The target is a DUF695 domain-containing protein from Fluviicola (the sequence may be one domain of it): MNLFGFFQRKKKKATNENITHMDENHLVVIQFFYGIEDLNELHELEKQLDSNIKDSELGKYEGHDISMDFGDGYLYFNGKNADQIFQSIKPILEQHYFMDKSVATLRFGSFENPAAEERDFLIRFSKLQEN
The starting binder is a nanobody (VHH) of 120 residues: EVQLVESGGGLVQPGGSLRLSCAASGFTSGIRNMAWFRQAPGKEREFVAESRRNFRDRYGASVVGRFTMSRDDSKNTVYLQMNSLRAEDTAVYYCAARVRVAPRGYYDYWGQGTLVTVSS

The predicted pose of the binder on its target:
């Protein structure tokens, strides 16, 4: 399996009616700042996220990408309903200070569905939200 | 209608510098990310650098400290400044763009590539 992925667009269909709300292959991607000397805090967050999404049966946590200097990265989720995934993980994200000002992007359809809607949400650390 | 066009490749001596450009056209929505990848003969494609909306640039381990990315949003163009070039930097360099969120490792659009040869 090649993780440095060569992207090939396999197929493009012009026919079948693909309505965003009927496509059950959704994505949630979190782009976050980090800036911590090691990955311990990230791994702790990942344990909580993975356990949460498995327990709720809402989808799958696919892992992270992080920059070589640990400055920032991505978290990846997929499942049937991006709203449900995000609502489930949002409280967990809000409890980790380094997730402040991260951006969640929800995609309501598969990568092959060009009509799928996307929405962005700002994530704030919960103590900052209480001001 | 969507195009990514790389330019600036060529032959350069070890220790030299080269600047690549990638011009994007035909996009109807804003570009979230633009990235550079490279592929040497007989090797798998390797991540080089990424410019991201609202986040700092990130770099692959083999190029960090030597390559610098920059972006001109008014022209939808990214640049890759490659300094202290080495023979192992010889590759076809590809520009890629993401306009929407995608699975890990996927980009929506790819350019044709530009060849960089580092040789005496």
């Amino acid at each position: 399996m090649n993780l440095f992925g060569f992207f090939q667009r396999k197929k493009k269909k012009a026919t079948n009616e693909n309505i965003t709300h009927m496509d059950e292959n959704h994505l949630v991607v979190i782009q976050f700042f980090y800036g911590i000397e090691d990955l311990n805090e990230l791994h702790e967050l990942e344990k909580q996220l993975d356990s949460n999404i498995k327990d709720s049966e809402l989808g799958k946590y696919e892992g992270h990408d992080i920059s070589m200097d640990f400055g920032d990265g991505y978290l990846y989720f997929n499942g049937k309903n991006a709203d449900q995934i995000f609502q489930s993980i949002k409280p967990i994200l809000e409890q980790h200070y380094f997730m402040d000002k991260s951006v969640a992007t929800l995609r309501f359809g598969s990568f092959e569905n060009p009509a799928a809607e996307e929405r962005d949400f700002l994530i704030r650390f919960s103590k900052l939200q209480e001001n | 209608e969507v195009q990514l066009v790389e330019s600036g490749g060529g032959l350069v001596q070890p220790g030299g510098s080269l600047r690549l450009s990638c011009a994007a056209s035909g996009f109807t929505s804003g570009i979230r990310n633009m990235a550079w990848f490279r592929q040497a003969p007989g090797k798998e494609r390797e991540f080089v650098a990424e410019s991201r909306r609202n986040f700092r640039d990130r770099y692959g381990a083999s190029v960090v400290g030597r390559f610098t990315m920059s972006r001109d949003d008014s022209k939808n163009t990214v640049y890759l400044q490659m300094n202290s070039l080495r023979a192992e930097d010889t590759a076809v360099y590809y520009c890629a763009a993401r306009v929407r969120v995608a699975p890990r490792g996927y980009y929506d659009y790819w350019g044709q590539g530009t060849l960089v040869t580092v040789s005496s």
Both the structures and the binding outcomes described here are computed, not measured, so every statement about binding is a prediction. Residues are numbered sequentially along each chain as shown, not by an antibody numbering scheme.

In our computational screen, V99G is predicted to weaken binding relative to the starting design, which remains the parent. Val99 lies in CDR3 of the binder and makes no steady contact with the target. With Gly99 the model gives no reliable placement for the residue, so no replacement contact can be described. The mutation removes a whole side chain, but the contacts do not show why a residue without a partner on the target matters.

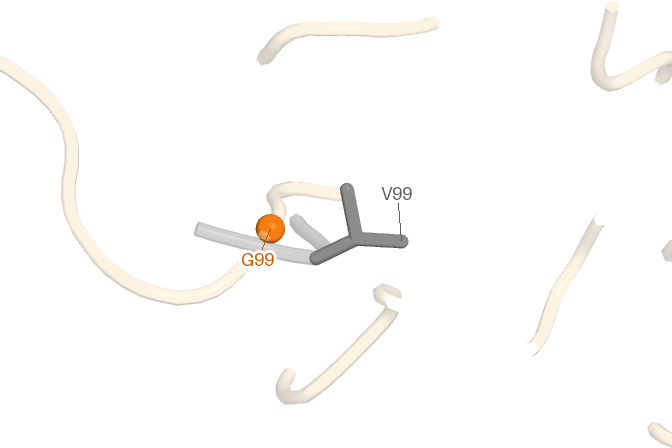
Close-up of V99G, with the old side chain in gray and the new one in orange; target residues are blue in these views, but none is close enough to be drawn here. Only one of the repeated predictions is pictured each time, with dashes for its possible hydrogen bonds; only those that persist from model to model count as bonds in the text.

R98S/V101I/Y106H against the target: favorable, by prediction, and this triple mutant becomes the parent. All three positions are in CDR3. Arg98 makes only slight contact with target Tyr74, and Ser98 makes none that is steady. Val101 sits against target Leu27, Val29, Thr105 and Arg107, with its backbone hydrogen-bonded to Glu118; Ile101 keeps that backbone bond and lies against Val29, Thr105, Arg107 and Glu118. Residue 106 rests on target Phe111 both as Tyr and as His. The pose also shifts: binder Arg52 gains a hydrogen bond to Tyr74, Phe55 reaches Val103 but leaves Asp72, Arg100 meets Pro114, and Asn33 loses its hydrogen bond to Tyr74. The larger nonpolar Ile101 plausibly suits its partly nonpolar surroundings, but the three mutations arrive together and none can be credited alone.

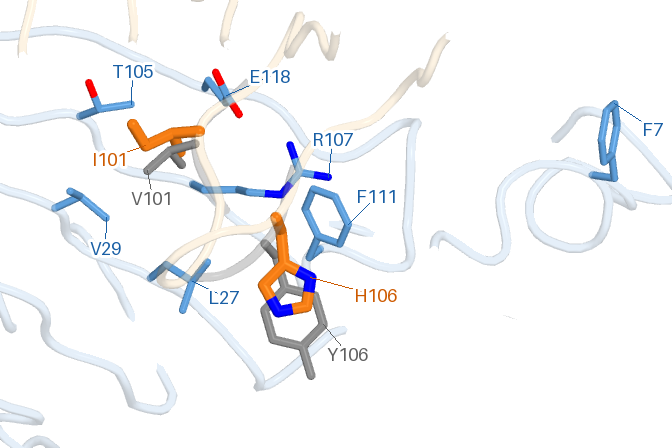
Close-up of V101I and Y106H, with target residues Phe7, Leu27, Val29, Thr105, Arg107, Phe111 and Glu118.

Due to R32S/R56N/R100V, the interaction is predicted to be severely undermined, and the parent is kept. In the parent, Arg32 (CDR1) forms salt bridges with target Glu118 and Asp120. Arg56 (CDR2) forms salt bridges with Asp69 and Asp72, hydrogen-bonds to Ser67 and lies against Gly71 and Asp72. Arg100 (CDR3) rests on Arg107 and Pro114, despite the like charge of Arg107. The mutant yields no trustworthy pose. Three positive charges disappear at once, two of them paired with target acids, which probably contributes to the loss; the individual shares cannot be separated.

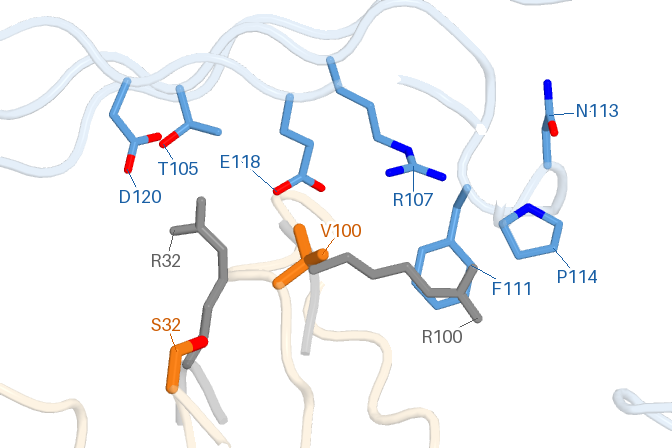
Close-up of R32S and R100V, with the mutant laid onto the earlier design's pose and target residues Thr105, Arg107, Phe111, Asn113, Pro114, Glu118 and Asp120.

Introduced into this binder, R100I is a large predicted setback for binding, and the parent is unchanged. This mutation tests CDR3 position 100 by itself. Arg100 sits beside target Arg107, a like-charged neighbor, and also touches Pro114. Removing the positive charge might seem helpful, yet the modelled position of Ile100 is too uncertain to interpret. One inference is that the length of Arg matters more here than relief from the like charge, since Ile is much shorter.

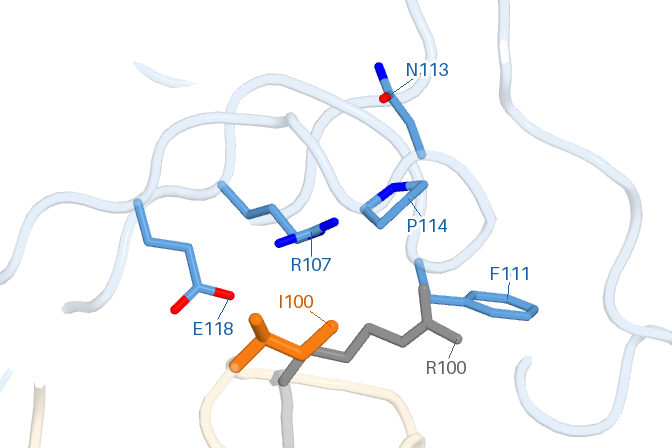
Close-up of R100I, with target residues Arg107, Phe111, Asn113, Pro114 and Glu118.

Variant G30R on the binder; predicted affinity is increased relative to the parent, and G30R is carried forward. Position 30 is in CDR1, and neither Gly30 nor Arg30 makes a steady contact with the target. The changes appear elsewhere. The side chain of Arg100 gains a hydrogen bond to the backbone of target Phe111, while Arg104 gives up hydrogen bonds to the backbones of Glu62 and His64, and Ala61 loses its contact with Met68. With one contact gained and several lost, the interface does not explain the improvement.

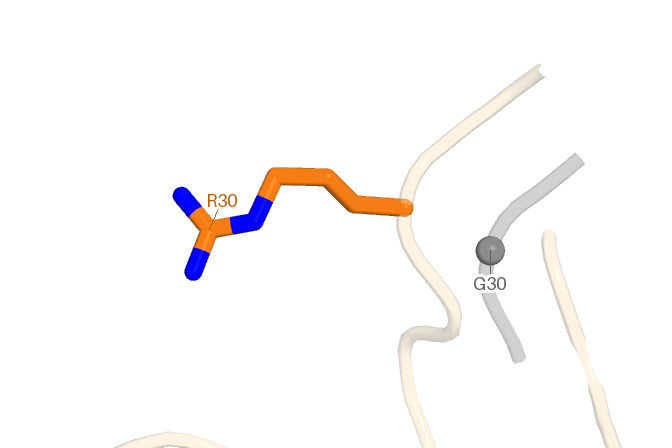
Close-up of G30R; no target residue is close enough to be drawn.

In short, the R32Y/R56H/I101N mutant is predicted to bind the target far worse, so the parent stands. Arg32 again supplies the salt bridges to Glu118 and Asp120, and Arg56 those to Asp69 and Asp72. Ile101 lies against Val29, Thr105, Arg107 and Glu118. None of the three replacements can be placed with confidence. Asn101 puts a polar side chain where a nonpolar one sat, and Tyr32 lacks the charge of Arg, so both changes plausibly hurt, but the mutant does not show which of the three matters most.

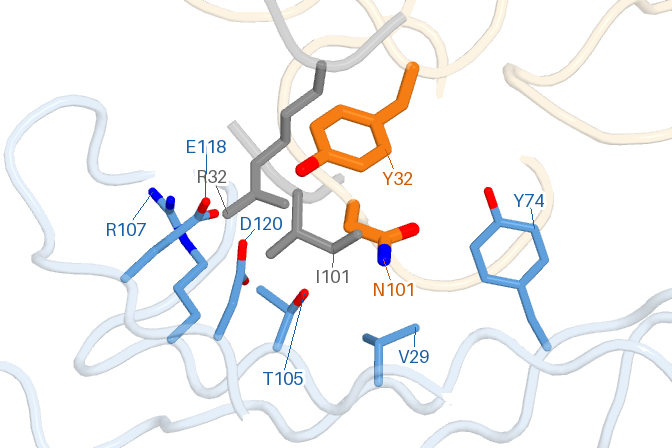
Close-up of R32Y and I101N, with target residues Val29, Tyr74, Thr105, Arg107, Glu118 and Asp120.

In our computational screen, F55Y is predicted to weaken binding greatly, and the parent remains in place. Phe55, in CDR2, lies against target Gln31, Phe32, Phe33 and Val103. Tyr55 keeps the aromatic ring and adds only a hydroxyl group, yet the mutant has no dependable pose. Aromaticity alone is evidently not enough in this model; the likely objection is the added polar group in a largely nonpolar setting.

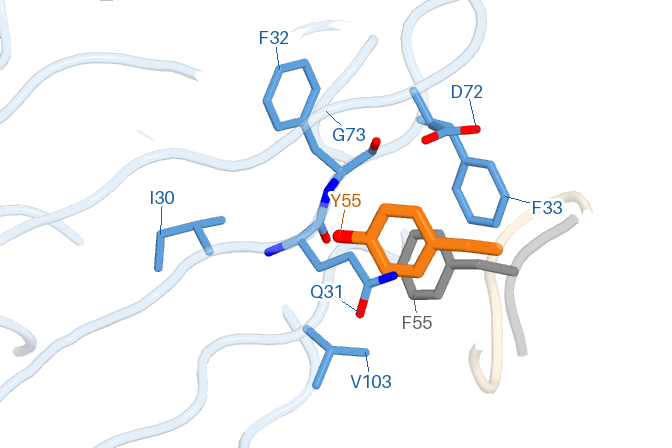
Close-up of F55Y, with the mutant laid onto the earlier design's pose and target residues Ile30, Gln31, Phe32, Phe33, Asp72, Gly73 and Val103.

R56S/I101E/P103L against the target: strongly unfavorable, by prediction, and not carried forward. Ser56 cannot replace the salt bridges of Arg56 to Asp69 and Asp72. Glu101 takes the place of Ile101, which borders Val29, Thr105, Arg107 and Glu118. Leu103 replaces Pro103, which rests on Phe111 from CDR3. The modelled pose is unreliable at all three sites. A negative charge beside target Glu118 is a plausible source of trouble, although Arg107 is also near, and the combination leaves the contribution of P103L unknown.

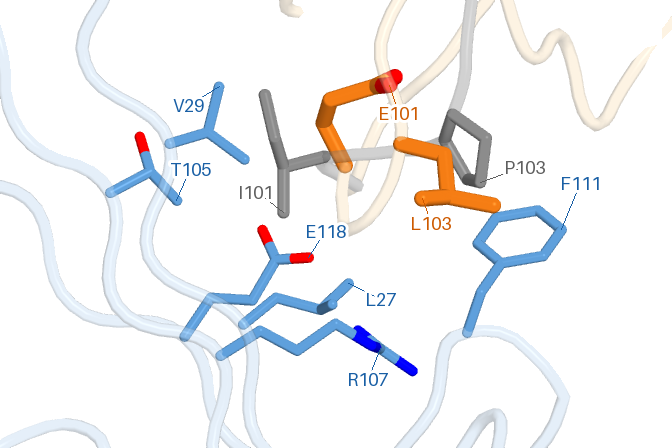
Close-up of I101E and P103L, with the mutant laid onto the earlier design's pose and target residues Leu27, Val29, Thr105, Arg107, Phe111 and Glu118.

Due to I101V, the interaction is predicted to be severely undermined, and Ile101 stays in the parent. This mutation returns CDR3 position 101 to the residue of the starting design, within a binder that now also carries Arg30, Ser98 and His106. Ile101 touches Val29, Thr105, Arg107 and Glu118, and its backbone hydrogen-bonds to Glu118. Val is nonpolar too, but slightly smaller, so reduced filling of this site is a reasonable inference. The contacts do not explain why so small a change costs so much.

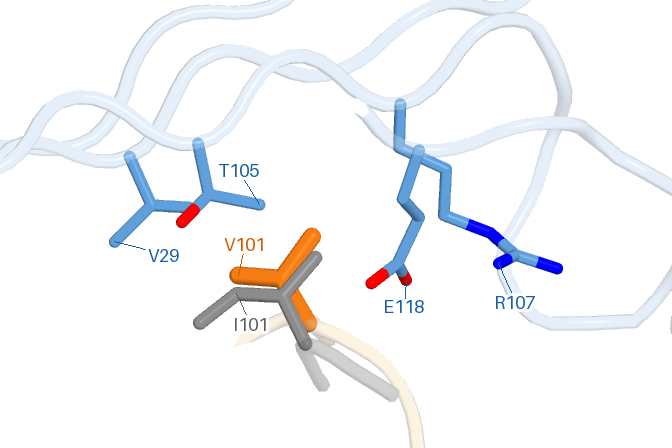
Close-up of I101V, with target residues Val29, Thr105, Arg107 and Glu118.

Introduced into this binder, R32I/R58L/I101F is a large predicted setback for binding, and the parent is retained. Ile32 cannot form the salt bridges that Arg32 makes with Glu118 and Asp120. Arg58, in CDR2, has no steady target contact to lose. Phe101 is nonpolar like Ile101 but bulkier and aromatic, and it must occupy the site beside Val29, Thr105, Arg107 and Glu118. The model settles on no convincing pose. Lost charge at position 32 and excess size at position 101 are both possible causes, and the mutant cannot tell them apart.

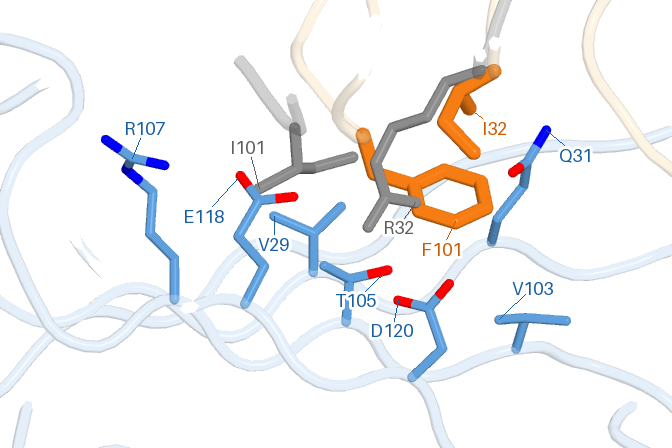
Close-up of R32I and I101F, with the mutant laid onto the earlier design's pose and target residues Val29, Gln31, Val103, Thr105, Arg107, Glu118 and Asp120.

Variant R56K on the binder; predicted affinity is greatly decreased relative to the parent, which is kept. Here CDR2 position 56 changes alone. Arg56 bonds with Ser67, Asp69 and Asp72 and also lies against Gly71. Lys56 preserves the positive charge, yet its pose cannot be trusted and the outcome is poor. A positive charge is therefore not sufficient at this position, and the contacts do not say what Lys lacks.

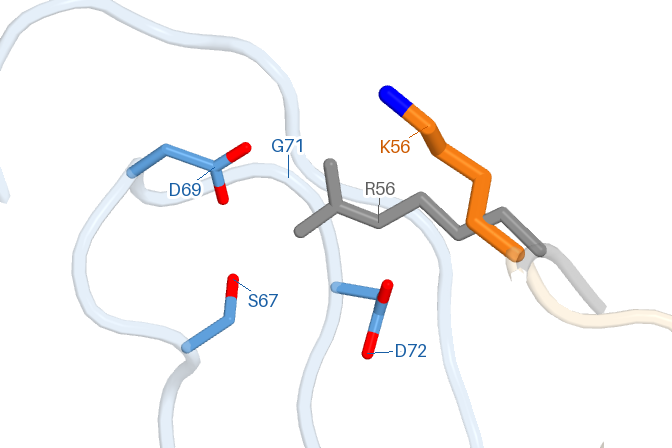
Close-up of R56K, with the mutant laid onto the earlier design's pose and target residues Ser67, Asp69, Gly71 and Asp72.

Put simply, the F55N/R56A/V99Q mutant is predicted to bind the target far worse, and the parent is unchanged. Asn55 replaces the aromatic ring that lies against Gln31, Phe32, Phe33 and Val103. Ala56 removes nearly all of the side chain that reaches Ser67, Asp69, Gly71 and Asp72. Gln99 replaces Val99, which only grazes Glu118. No new contacts can be assigned. Losing a large nonpolar group at position 55 probably hurts, but the separate effects remain unresolved.

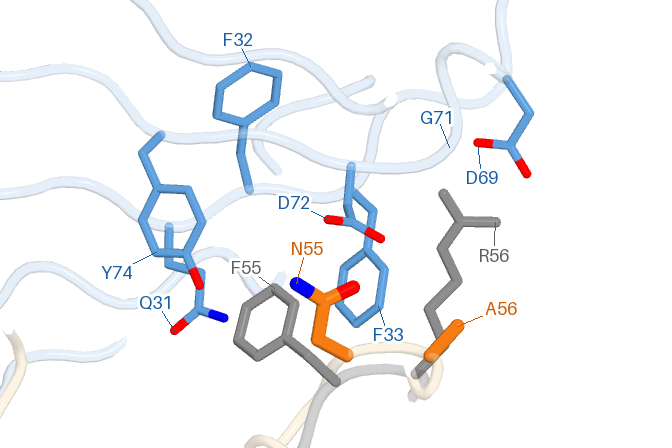
Close-up of F55N and R56A, with the mutant laid onto the earlier design's pose and target residues Gln31, Phe32, Phe33, Asp69, Gly71, Asp72 and Tyr74.

In our computational screen, N54L is predicted to weaken binding greatly, and Asn54 is retained. This CDR2 residue has only marginal contact with target Phe33 in the parent. Leu54 is similar in size but nonpolar, and the model cannot place it securely. The result suggests that a polar residue is preferred here, although the parent's sparse contacts do not account for so large a loss.

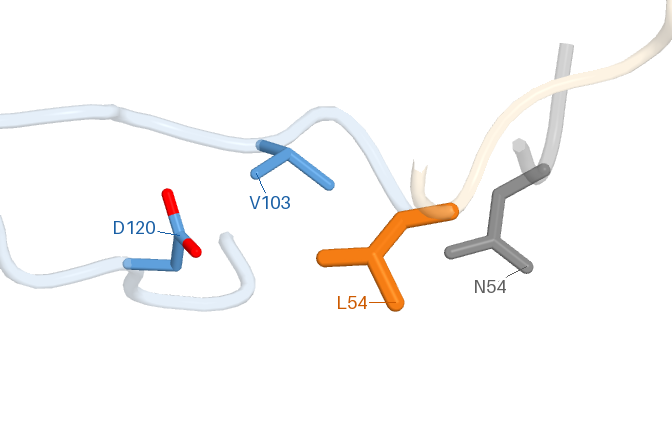
Close-up of N54L, with target residues Val103 and Asp120.

R52K against the target: strongly unfavorable, by prediction, so the parent keeps Arg52. This CDR2 residue forms a salt bridge with target Asp72 and a hydrogen bond to Tyr74. Lys52 retains the positive charge but offers fewer hydrogen-bonding groups, which may make it a poorer partner for two neighbors at once. Its contacts cannot be checked, because the mutant lacks a confident pose.

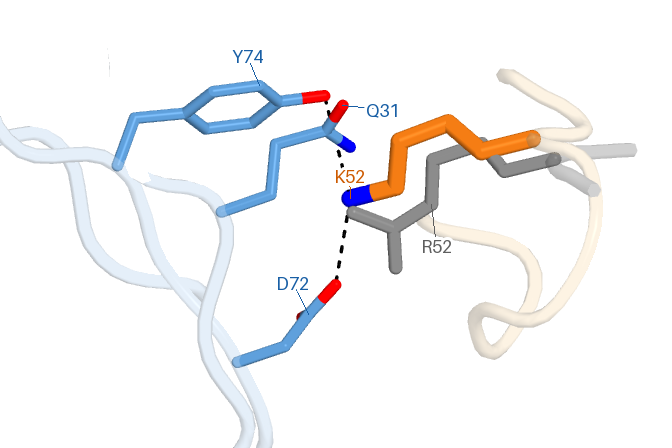
Close-up of R52K, with target residues Gln31, Asp72 and Tyr74.

Due to R100E, the interaction is predicted to be severely undermined, and the parent is again kept. Arg100 now lies against target Arg107 and Phe111, and its side chain hydrogen-bonds to the Phe111 backbone. Glu100 would offer Arg107 an opposite charge, yet no dependable pose results. As with Ile at this position, the shorter side chain may fail to replace the reach of Arg; charge attraction to Arg107 evidently does not compensate in this model.

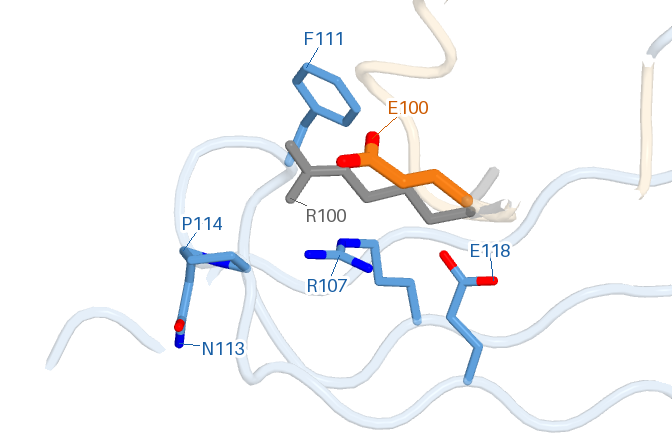
Close-up of R100E, with the mutant laid onto the earlier design's pose and target residues Arg107, Phe111, Asn113, Pro114 and Glu118.

Introduced into this binder, R56M is a large predicted improvement for binding, and it becomes the parent. Arg56 gives up its salt bridges with Asp69 and Asp72 and its hydrogen bond to Ser67; Met56 instead lies against Phe33 and Asp72. Elsewhere, Asn54 gains a hydrogen bond to Asp120, Pro103 reaches Phe4, and the side chain of Arg104 hydrogen-bonds to the backbone of Asp72. Met is long and nonpolar, so contact with Phe33 plausibly suits it, and the new contacts around it may offset the lost salt bridges.

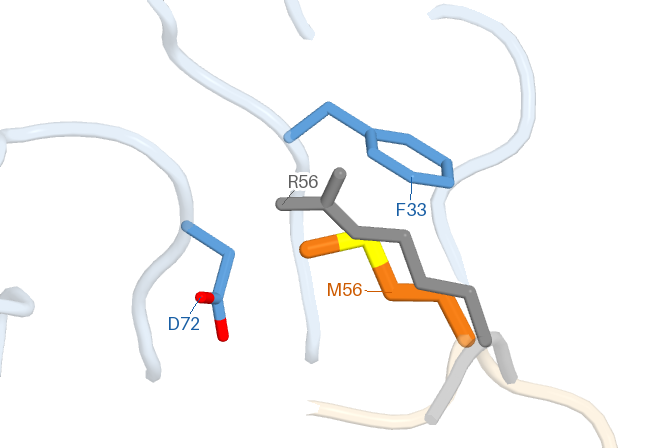
Close-up of R56M, with the old binder laid onto the new pose and target residues Phe33 and Asp72.

The best design overall is this last mutant, which carries G30R/R56M/R98S/V101I/Y106H relative to the start. It is predicted to bind far better than the starting design, with moderate confidence in its interface. Its sequence is: EVQLVESGGGLVQPGGSLRLSCAASGFTSRIRNMAWFRQAPGKEREFVAESRRNFMDRYGASVVGRFTMSRDDSKNTVYLQMNSLRAEDTAVYYCAASVRIAPRGHYDYWGQGTLVTVSS

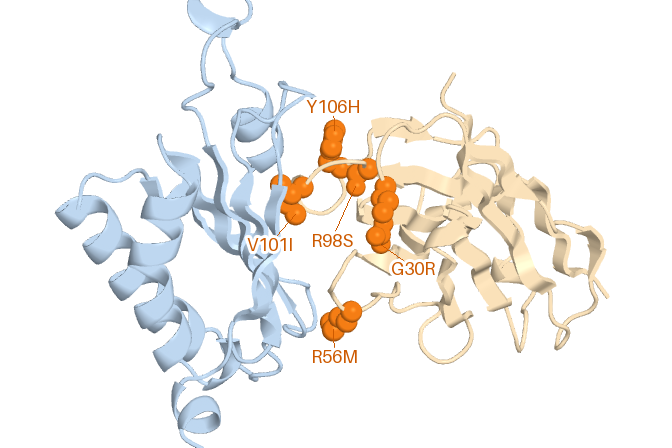
The whole complex of the best design, with the target in pale blue, the binder in pale orange and the side chains that differ from the start as orange spheres.

Taken together, the predictions favor a binder that combines well-placed Arg residues with a nonpolar core. In CDR2, Arg52 pairs with target Asp72 and Tyr74, and even Lys is a poor substitute. Phe55 covers Gln31, Phe32, Phe33 and Val103; Tyr fails there alone, and Asn fails in combination. Position 54 favors polar Asn over Leu, and position 56 favors long, nonpolar Met over Arg, with Lys far worse than Arg. Asn, His, Ser and Ala at position 56 appear only in failed combinations, so their own effects are unknown.

In CDR3, Arg100 is best kept despite its like-charged neighbor Arg107, since Ile and Glu each fail alone. Position 101 favors Ile: Val is far worse in the improved background, while Asn, Glu and Phe are tested only alongside other mutations. Arg104, never varied, bridges Asp65 and Asp72, and Pro103 and His106 meet the target's nonpolar patch around Phe4 and Phe111. In CDR1, Arg32 pairs with Glu118 and Asp120, and every mutant lacking it does badly, though always with other changes present.

The predictions therefore advise against trimming the nonpolar contacts, adding polarity at position 55, or assuming that Lys can stand in for Arg. They also advise against dismissing residues that do not touch the target: G30R helps and V99G hurts, for reasons the contacts do not reveal.